# Side-chain edits in a minibinder against a CGNR zinc finger protein

The target was a zinc finger CGNR domain-containing protein, possibly one domain of it. Its site combined nonpolar helix surfaces with an acidic loop offering exposed backbone groups.

Target sequence: MTTPRMAPSLAKRFRSGRVSLDFAHTAATDEWIEPELIGDAAGLERWLGHVLRPMRITTATPAGTRDNDDPTTSADLTTIADLTTSARPTDEVTAAHELRGAILRLARILSRDNDVDDLPGVDVETVNRYAASPPPAPRMAVDGTAAATTATVPQALSVLARDAVDLFTGPLAHRIRECEADGCAFLFVDASRPGTRRWCSMERCGNLLKVRKHRSTTTP

Starting minibinder, 86 residues: SVELPEREIERLDATVRRLIRALYARIRRMRARGEEGEELERLERLFRGAKAYWQILYSYMLGAPMEEGAVAEMDAEIRRVERALR

Here is the predicted structure of the unmutated complex.
């Protein structure tokens, strides 16, 4: 019955400023070295449940994966990778990856060129399609506070897509930045007044650079 | 399944991240010089293996169970990478 919590050290990764960009950071891509976090339905539901909790949105308890059809026993590095991809993605995982890819490609373009004439129409259409689906309905408790709601995966994807539409069409679109730390390239929104933030977070990438500089001055 | 204290998760994550970044940077420099051969292939295999264990750790951090012995295997992989980078 108890949903496992996300480890605090992982939770720091999802502070880009917008939940749609945090969603993009669940991907394994060639542009950053981070692992794939939502490769199956259970991972997707766990991640959604964590990042939507501040909005008082919960997700269903993660369902188990279907039977594995890849019974590897080798210690080879390739075999280990096969073990981590043991089931075909569900329709919901495929949908999540489709939306995530569109969001990431659009955000990357906006981070690199604020004056782009047209965004890729296929990606815009994808985001709009997921945003058109209903999000979970907001609820009110009798004491006048917001009540928690439970979202299906399609409803949660709608929340993420709507955040992306709001971000990409709003005044903060010109504040989408790429982290300057080597090997990171995570995207974030610099909502600060100076507009000069260079790293996705000080805790993740800014302090790493300071720690490396400090170590170079150690005494014998 | 195995349960890890947060400090052990942080230690493993920090160590593997540092080594993966070092492997990535070295592989990238070798490729930029047009290098090919056994040393590059070995480093690439180590990179894939370290990433696979790192992915297992991240699945655990997200809430998945971890198999018995996985930490010991990860520590062994860490040592292999450290030797290769020397």
């Amino acid at each position: 019955m108890t949903t496992p919590r996300m480890a605090p050290s992982l939770a720091k990764r999802f502070r880009s400023g917008r939940v749609s960009l945090d969603f993009a950071h669940t991907a394994a891509t060639d542009e950053w070295i981070e692992p794939e976090l939502i490769g199956d339905a259970a991972g997707l539901e766990r991640w959604l449940g964590h990042v939507l909790r501040p909005m008082r949105i919960t997700t269903a308890t993660p369902a188990g994966t279907r039977d594995n059809d890849d019974p590897t026993t080798s210690a080879d590095l390739t075999t280990i990778a096969d073990l981590t991809t043991s089931a075909r993605p569900t329709d919901e995982v495929t949908a999540a990856h489709e939306l995530r890819g569109a969001i990431l490609r659009l955000a990357r373009i906006l981070s690199r060129d604020n004056d782009v004439d047209d965004l890729p129409g296929v990606d815009v259409e994808t985001v709009n399609r997921y945003a058109a689906s209903p999000p979970p309905a907001p609820r009110m408790a009798v004491d006048g506070t917001a009540a928690a709601t439970t979202a299906t995966v399609p409803q949660a994807l709608s929340v993420l897509a709507r955040d992306a539409v709001d971000l990409f069409t709003g005044p903060l679109a010109h504040r989408i930045r790429e982290c300057e730390a080597d090997g990171c390239a995570f995207l974030f929104v610099d909502a600060s007044r100076p507009g000069t933030r260079r790293w996705c977070s000080m805790e993740r990438c800014g302090n790493l650079l300071k720690v490396r500089k400090h170590r170079s001055t150690t005494t014998p | 399944s195995v349960e890890l204290p947060e400090r052990e998760i942080e230690r493993l994550d920090a160590t593997v991240r540092r080594l993966i970044r070092a492997l990535y940077a070295r592989i990238r420099r070798m490729r930029a010089r047009g290098e090919e051969g056994e040393e590059l292939e070995r480093l690439e295999r180590l990179f894939r293996g370290a990433k696979a264990y790192w992915q297992i750790l991240y699945s655990y951090m997200l809430g998945a169970p971890m198999e018995e012995g996985a930490v010991a295997e990860m520590d062994a992989e860490i040592r292999r990478v450290e030797r290769a980078l020397r």

The binder's first helix met target P8, S9, I33 and E34, while its second lay along target loop I33–L37 and reached L10 and W47. Structures, and whether edits strengthened, weakened or preserved binding, were computed rather than measured. Each mutant was compared with its parent, the best design up to that point.

## E6→F and R21→E

In the first helix, binder E6 hydrogen-bonded to target S9, and binder R21 touched target I33. Replacing both left the score about level, and the parent stayed. F6 lay along target R5–P8 in a shifted pose, while binder E10 took over bonding to target S9, perhaps compensating.

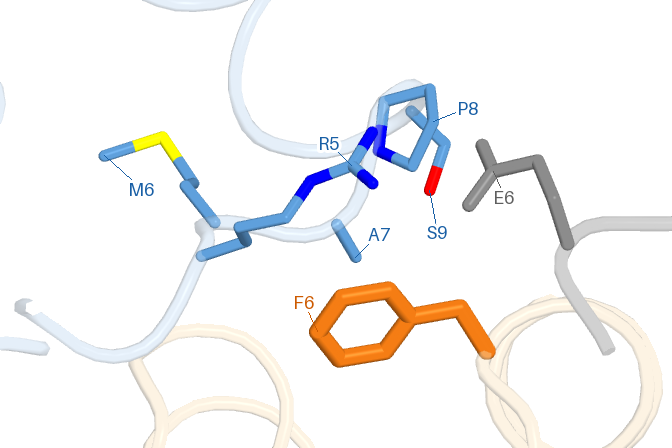
E6→F beside target R5–S9, with the old side chain gray, the new one orange and target residues blue. Only one of the repeated predictions is pictured each time, with dashes for its possible hydrogen bonds; only those that persist from model to model count as bonds in the text.

## R45→I and G63→W

Binder R45, in the second helix, had no steady partner; G63, in the following loop, grazed target P4 and R46. The calculation strongly disfavored this mutant. No reliable placement emerged, possibly because tryptophan needs more room and allows fewer backbone conformations than glycine.

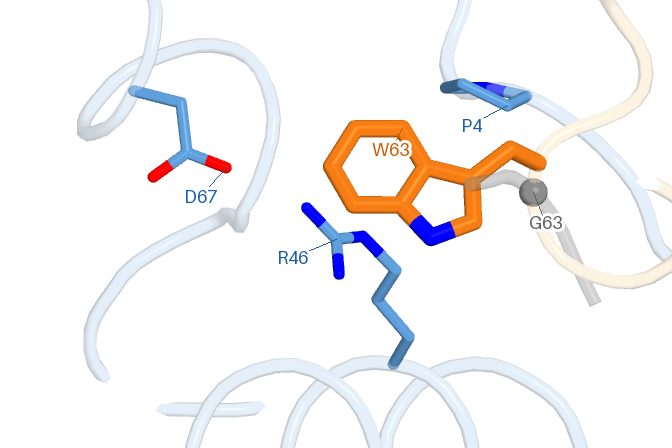
G63→W with target P4, R46 and D67.

## A52→M and G63→W

The same loop edit accompanied a change at binder A52, a second-helix residue without lasting target contact. The pair was far inferior by the score. Its position was uncertain, and suspicion fell on the shared tryptophan.

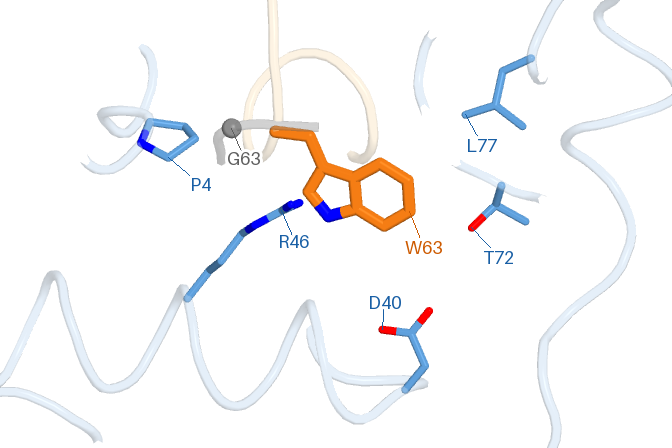
G63→W with target P4, D40 and R46.

## E6→V and W54→E

Binder E6 bonded to target S9, and binder W54, in the second helix, covered target I33, E34 and P35. These edits were expected to hurt. The new contacts could not be trusted, but exchanging a broad ring for a negative charge near target E34 plausibly cost packing and added repulsion.

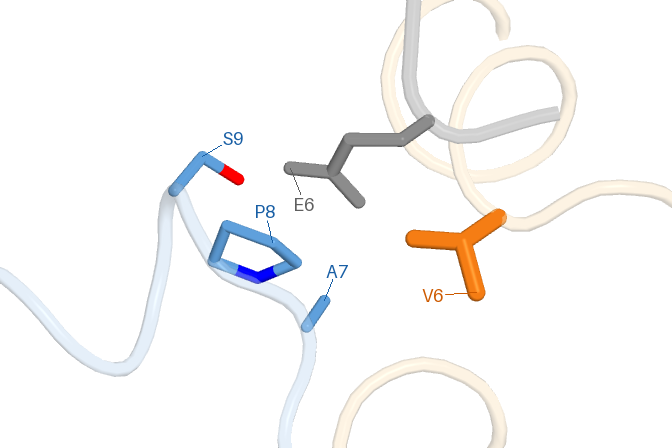
E6→V with target A7, P8 and S9.

## G49→Y and L62→W

Binder G49 lacked steady contacts, whereas L62, ending the same helix, nestled among target L10, L37, G43 and W47. The modelled interface deteriorated sharply. No dependable arrangement was found; tryptophan may have overfilled the leucine's niche.

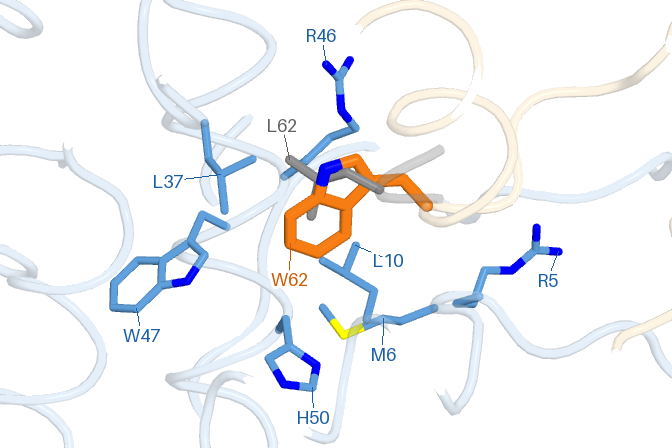
L62→W with target L10, L37, W47 and H50.

## M61→Y and G63→W

Binder M61 touched target A7, S9 and L10 and shared a backbone hydrogen bond with A7; binder G63 skimmed target P4 and R46. Enlarging both was heavily disfavored. The complex remained unresolved, consistent with crowding around the helix end.

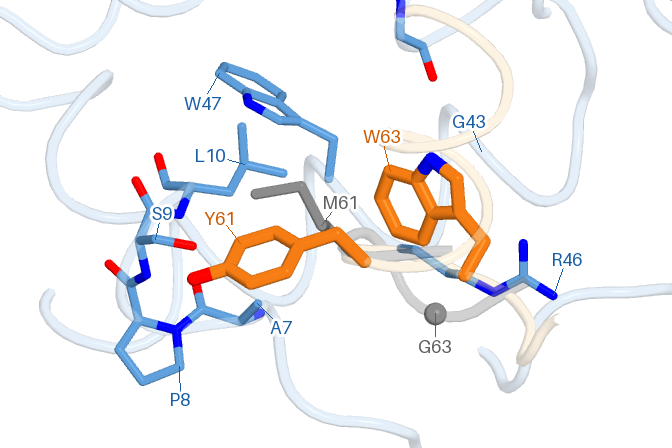
M61→Y and G63→W laid onto the parent's pose, with target A7, L10 and R46.

## G49→F and G63→W

Two binder glycines with little or no target contact became aromatic. This mutant scored far below the parent and could not be placed reliably. G63→W had now fared badly with four different partners, implicating it without isolating it.

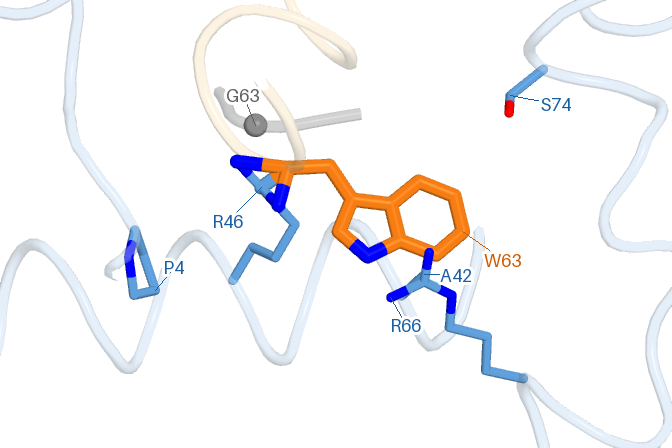
G63→W with target P4, A42 and R46.

## K51→H and L62→R

In the second helix, binder K51 only brushed target I33, while binder L62 sat against target L10 and W47. The edits were expected to hurt greatly. Although the geometry was uncertain, burying arginine's charge among nonpolar groups was a likely penalty.

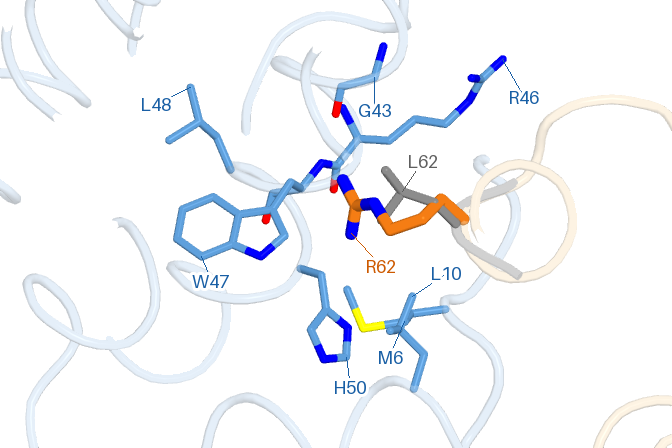
L62→R laid onto the parent's pose, with target L10, R46 and W47.

## Q55→Y and L62→F

Binder Q55 touched target P35 and bonded to the E36 backbone; binder L62 occupied its nonpolar niche. With aromatics at both positions, the modelled interface deteriorated severely. No convincing pose remained, perhaps reflecting a lost hydrogen bond or a poorly fitting ring.

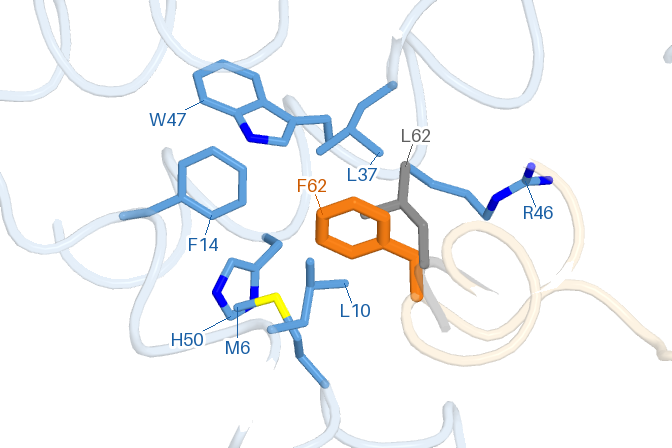
L62→F with target L10, L37 and W47.

## E10→Q and K51→Y

Binder E10 and K51 made only glancing contact with target S9 and I33, respectively. The modelled interface improved greatly, and this mutant became the parent.

In a shifted pose, Y51 rested on target P35 and hydrogen-bonded to the backbone of E34 and E36, while binder R21 gained a salt bridge to target E34. Q10 remained peripheral. Tyrosine probably contributed more, since its ring can cover proline while its hydroxyl reaches exposed backbone, but neither edit was tested alone.

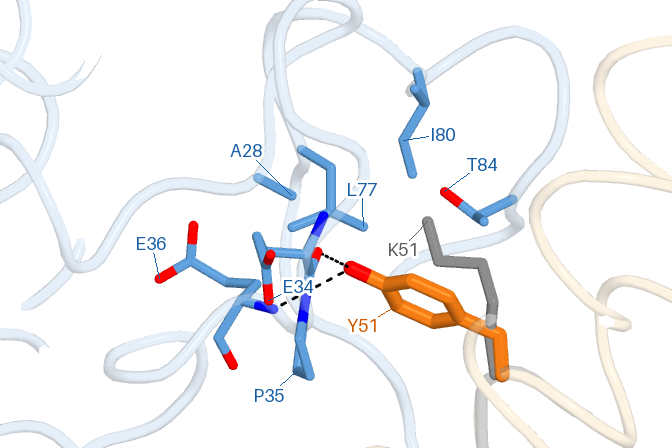
K51→Y with target E34, P35 and E36, the old binder laid onto the new pose.

## Y24→R and M61→F

Binder Y24, in the first helix, now touched target I33, I80 and L83; binder M61 met target A7, S9 and L10. The mutant was markedly inferior by the score. R24 bonded to the target's D30 backbone but abandoned I80 and L83, and F61 lost target S9. Binder E6 also lost contacts. Reduced packing apparently outweighed the new bond.

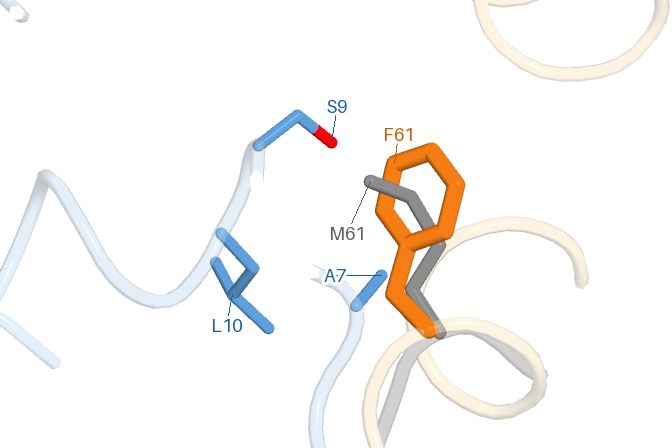
M61→F with target A7, S9 and L10, the old binder laid onto the new pose.

## I20→V and Y58→H

Binder I20 leaned on target I33 from the first helix, and binder Y58 on target L10, P35 and L37 from the second. The calculation favored the smaller pair, and both edits were carried forward.

V20 scarcely reached target I33, and H58 kept only target P35 and L37. Binder E44 gained target L83, though binder R21 approached the like-charged target R204. These contacts did not clearly explain the gain.

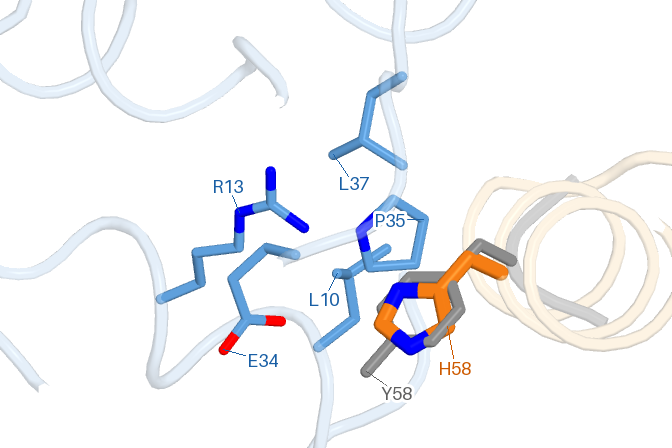
Y58→H with target L10, P35 and L37.

## R17→N and L62→V

Binder R17, in the first helix, formed a salt bridge with target E34, while binder L62 touched target L10, R46 and W47. Shortening both was expected to hurt considerably. The bridge vanished, V62 lost target R46 and W47, and in the shifted pose binder Y24 left target T79, I80 and L83. Both replacements probably lacked reach, and asparagine also lacked the complementary charge.

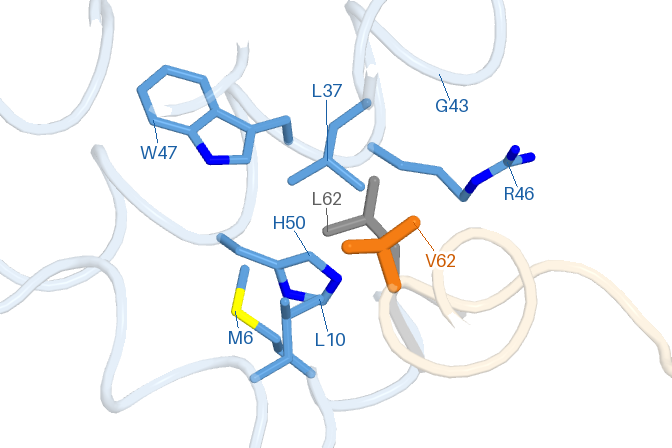
L62→V with target L10, R46, W47 and H50.

## W54→Y and H58→Y

Binder W54 spanned target I33–P35, and binder H58 met target P35 and L37. The calculation was essentially indifferent, so the parent was retained. Y54 kept only target P35, Y58 regained target L10, and binder R21 lost its salt bridge but moved away from target R204. Gains and losses may have cancelled.

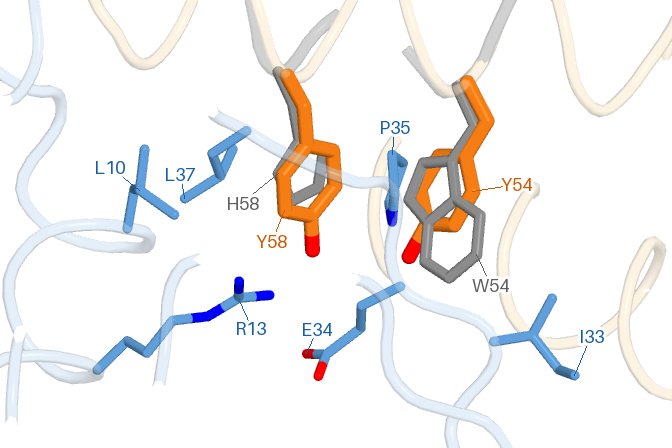
W54→Y and H58→Y with target L10, I33, P35 and L37.

## R21→W and Y51→N

Binder R21 bonded to the target's W32 backbone and paired with E34; binder Y51 linked target E34–E36 with I80 and T84. The modelled interface deteriorated substantially. W21 retained only target I33, and N51 held no steady contact, suggesting that a short polar group could not span the tyrosine's site.

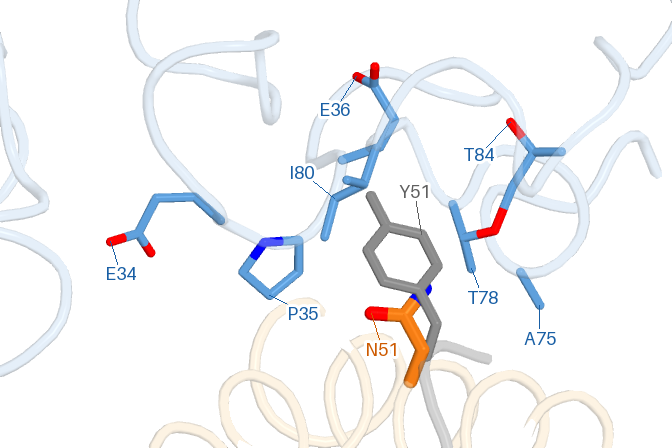
Y51→N with target E34–E36, I80 and T84.

## R31→S and F47→Y

From the first helix, binder R31 engaged the target's L77 backbone, T78 and acidic D82. From the second, F47 covered target I80 and L83. This combination was disfavored. Both positions lost those partners, and binder Y24 also left that patch. Serine was presumably too short, and the added hydroxyl may have suited the nonpolar surface poorly.

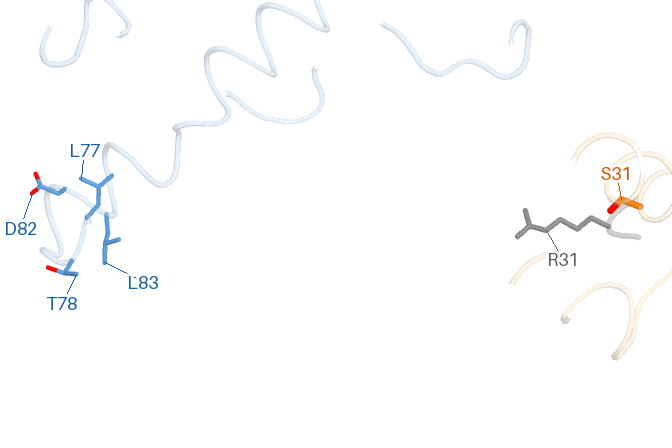
R31→S with target L77, T78 and D82.

## R31→L and Y51→L

Leucine replaced both binder R31, the partner of target D82, and binder Y51, which bonded to target E34 and E36. The result was much inferior by the score. L31 disengaged, while L51 touched target I80 and L83 but lost the acidic loop. Nonpolar contact alone seemed a poor substitute for the polar bonds.

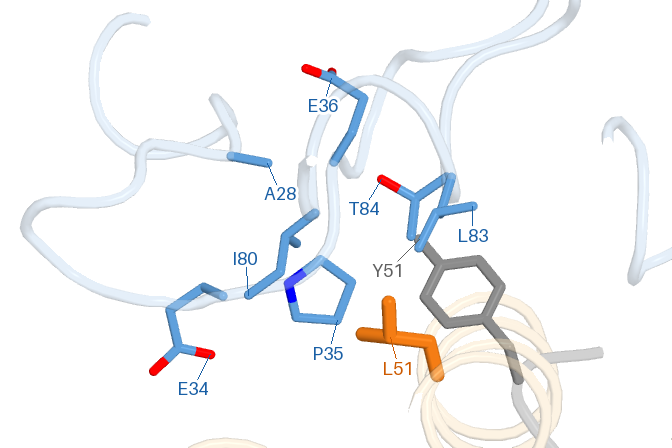
Y51→L with target E34–E36, I80 and L83.

## W54→Q and A64→F

Binder W54 covered target I33–P35, while A64, in the binder's loop, grazed target R46. The modelled interface deteriorated. F64 found target A42, G43, R46 and R66, but Q54 kept only target P35, and contacts with target D82 and L83 were lost elsewhere. Because Y54 had narrowed similarly without a net penalty, the missing ring or those distant losses may have mattered.

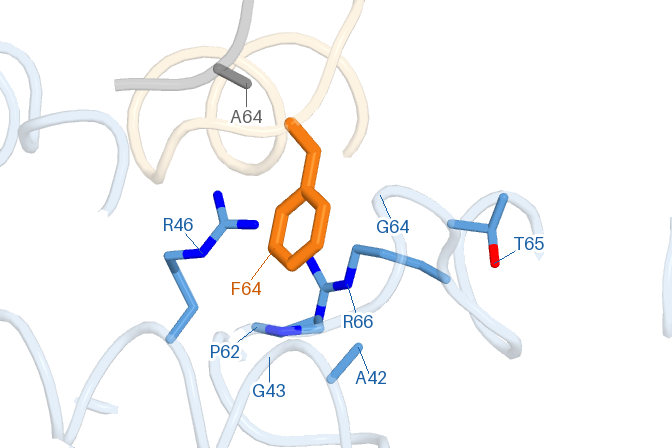
A64→F with target A42, G43, R46 and R66.

## E10→Q, I20→V, K51→Y and Y58→H together

The best design carried these four edits. It was far superior to the start by the score, with a confidently predicted interface.

Final sequence: SVELPEREIQRLDATVRRLVRALYARIRRMRARGEEGEELERLERLFRGAYAYWQILHSYMLGAPMEEGAVAEMDAEIRRVERALR

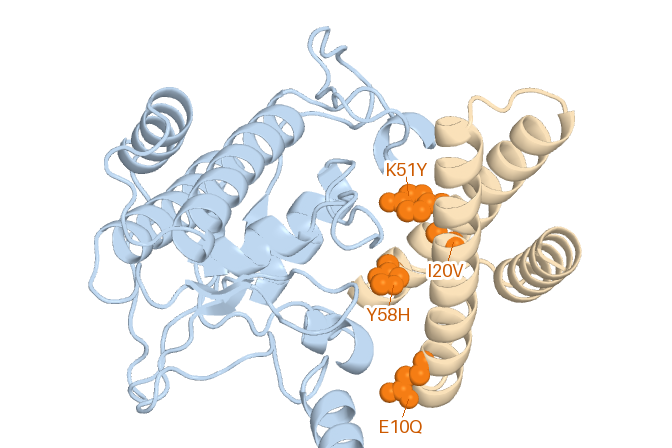
The final complex, with the target pale blue, the binder pale orange and side chains differing from the start as orange spheres.

## What the target wanted

Since edits came in pairs, individual preferences remained inferences. At the target's acidic loop, the predictions favored tyrosine at binder position 51 for packing and backbone bonds, aromatic rings at 54 and 58, and arginines at 17 and 21 facing target E34.

On one flank, they favored binder Y24 and F47 against target I80 and L83, with binder R31 pairing with target D82. On the other, they favored binder M61 along target A7–L10 and leucine at binder position 62 against target L10 and W47.

The calculation disfavored designs with tryptophan at binder position 63, aromatic, charged or shorter replacements at 62, glutamate or glutamine at 54, and asparagine or leucine at 51.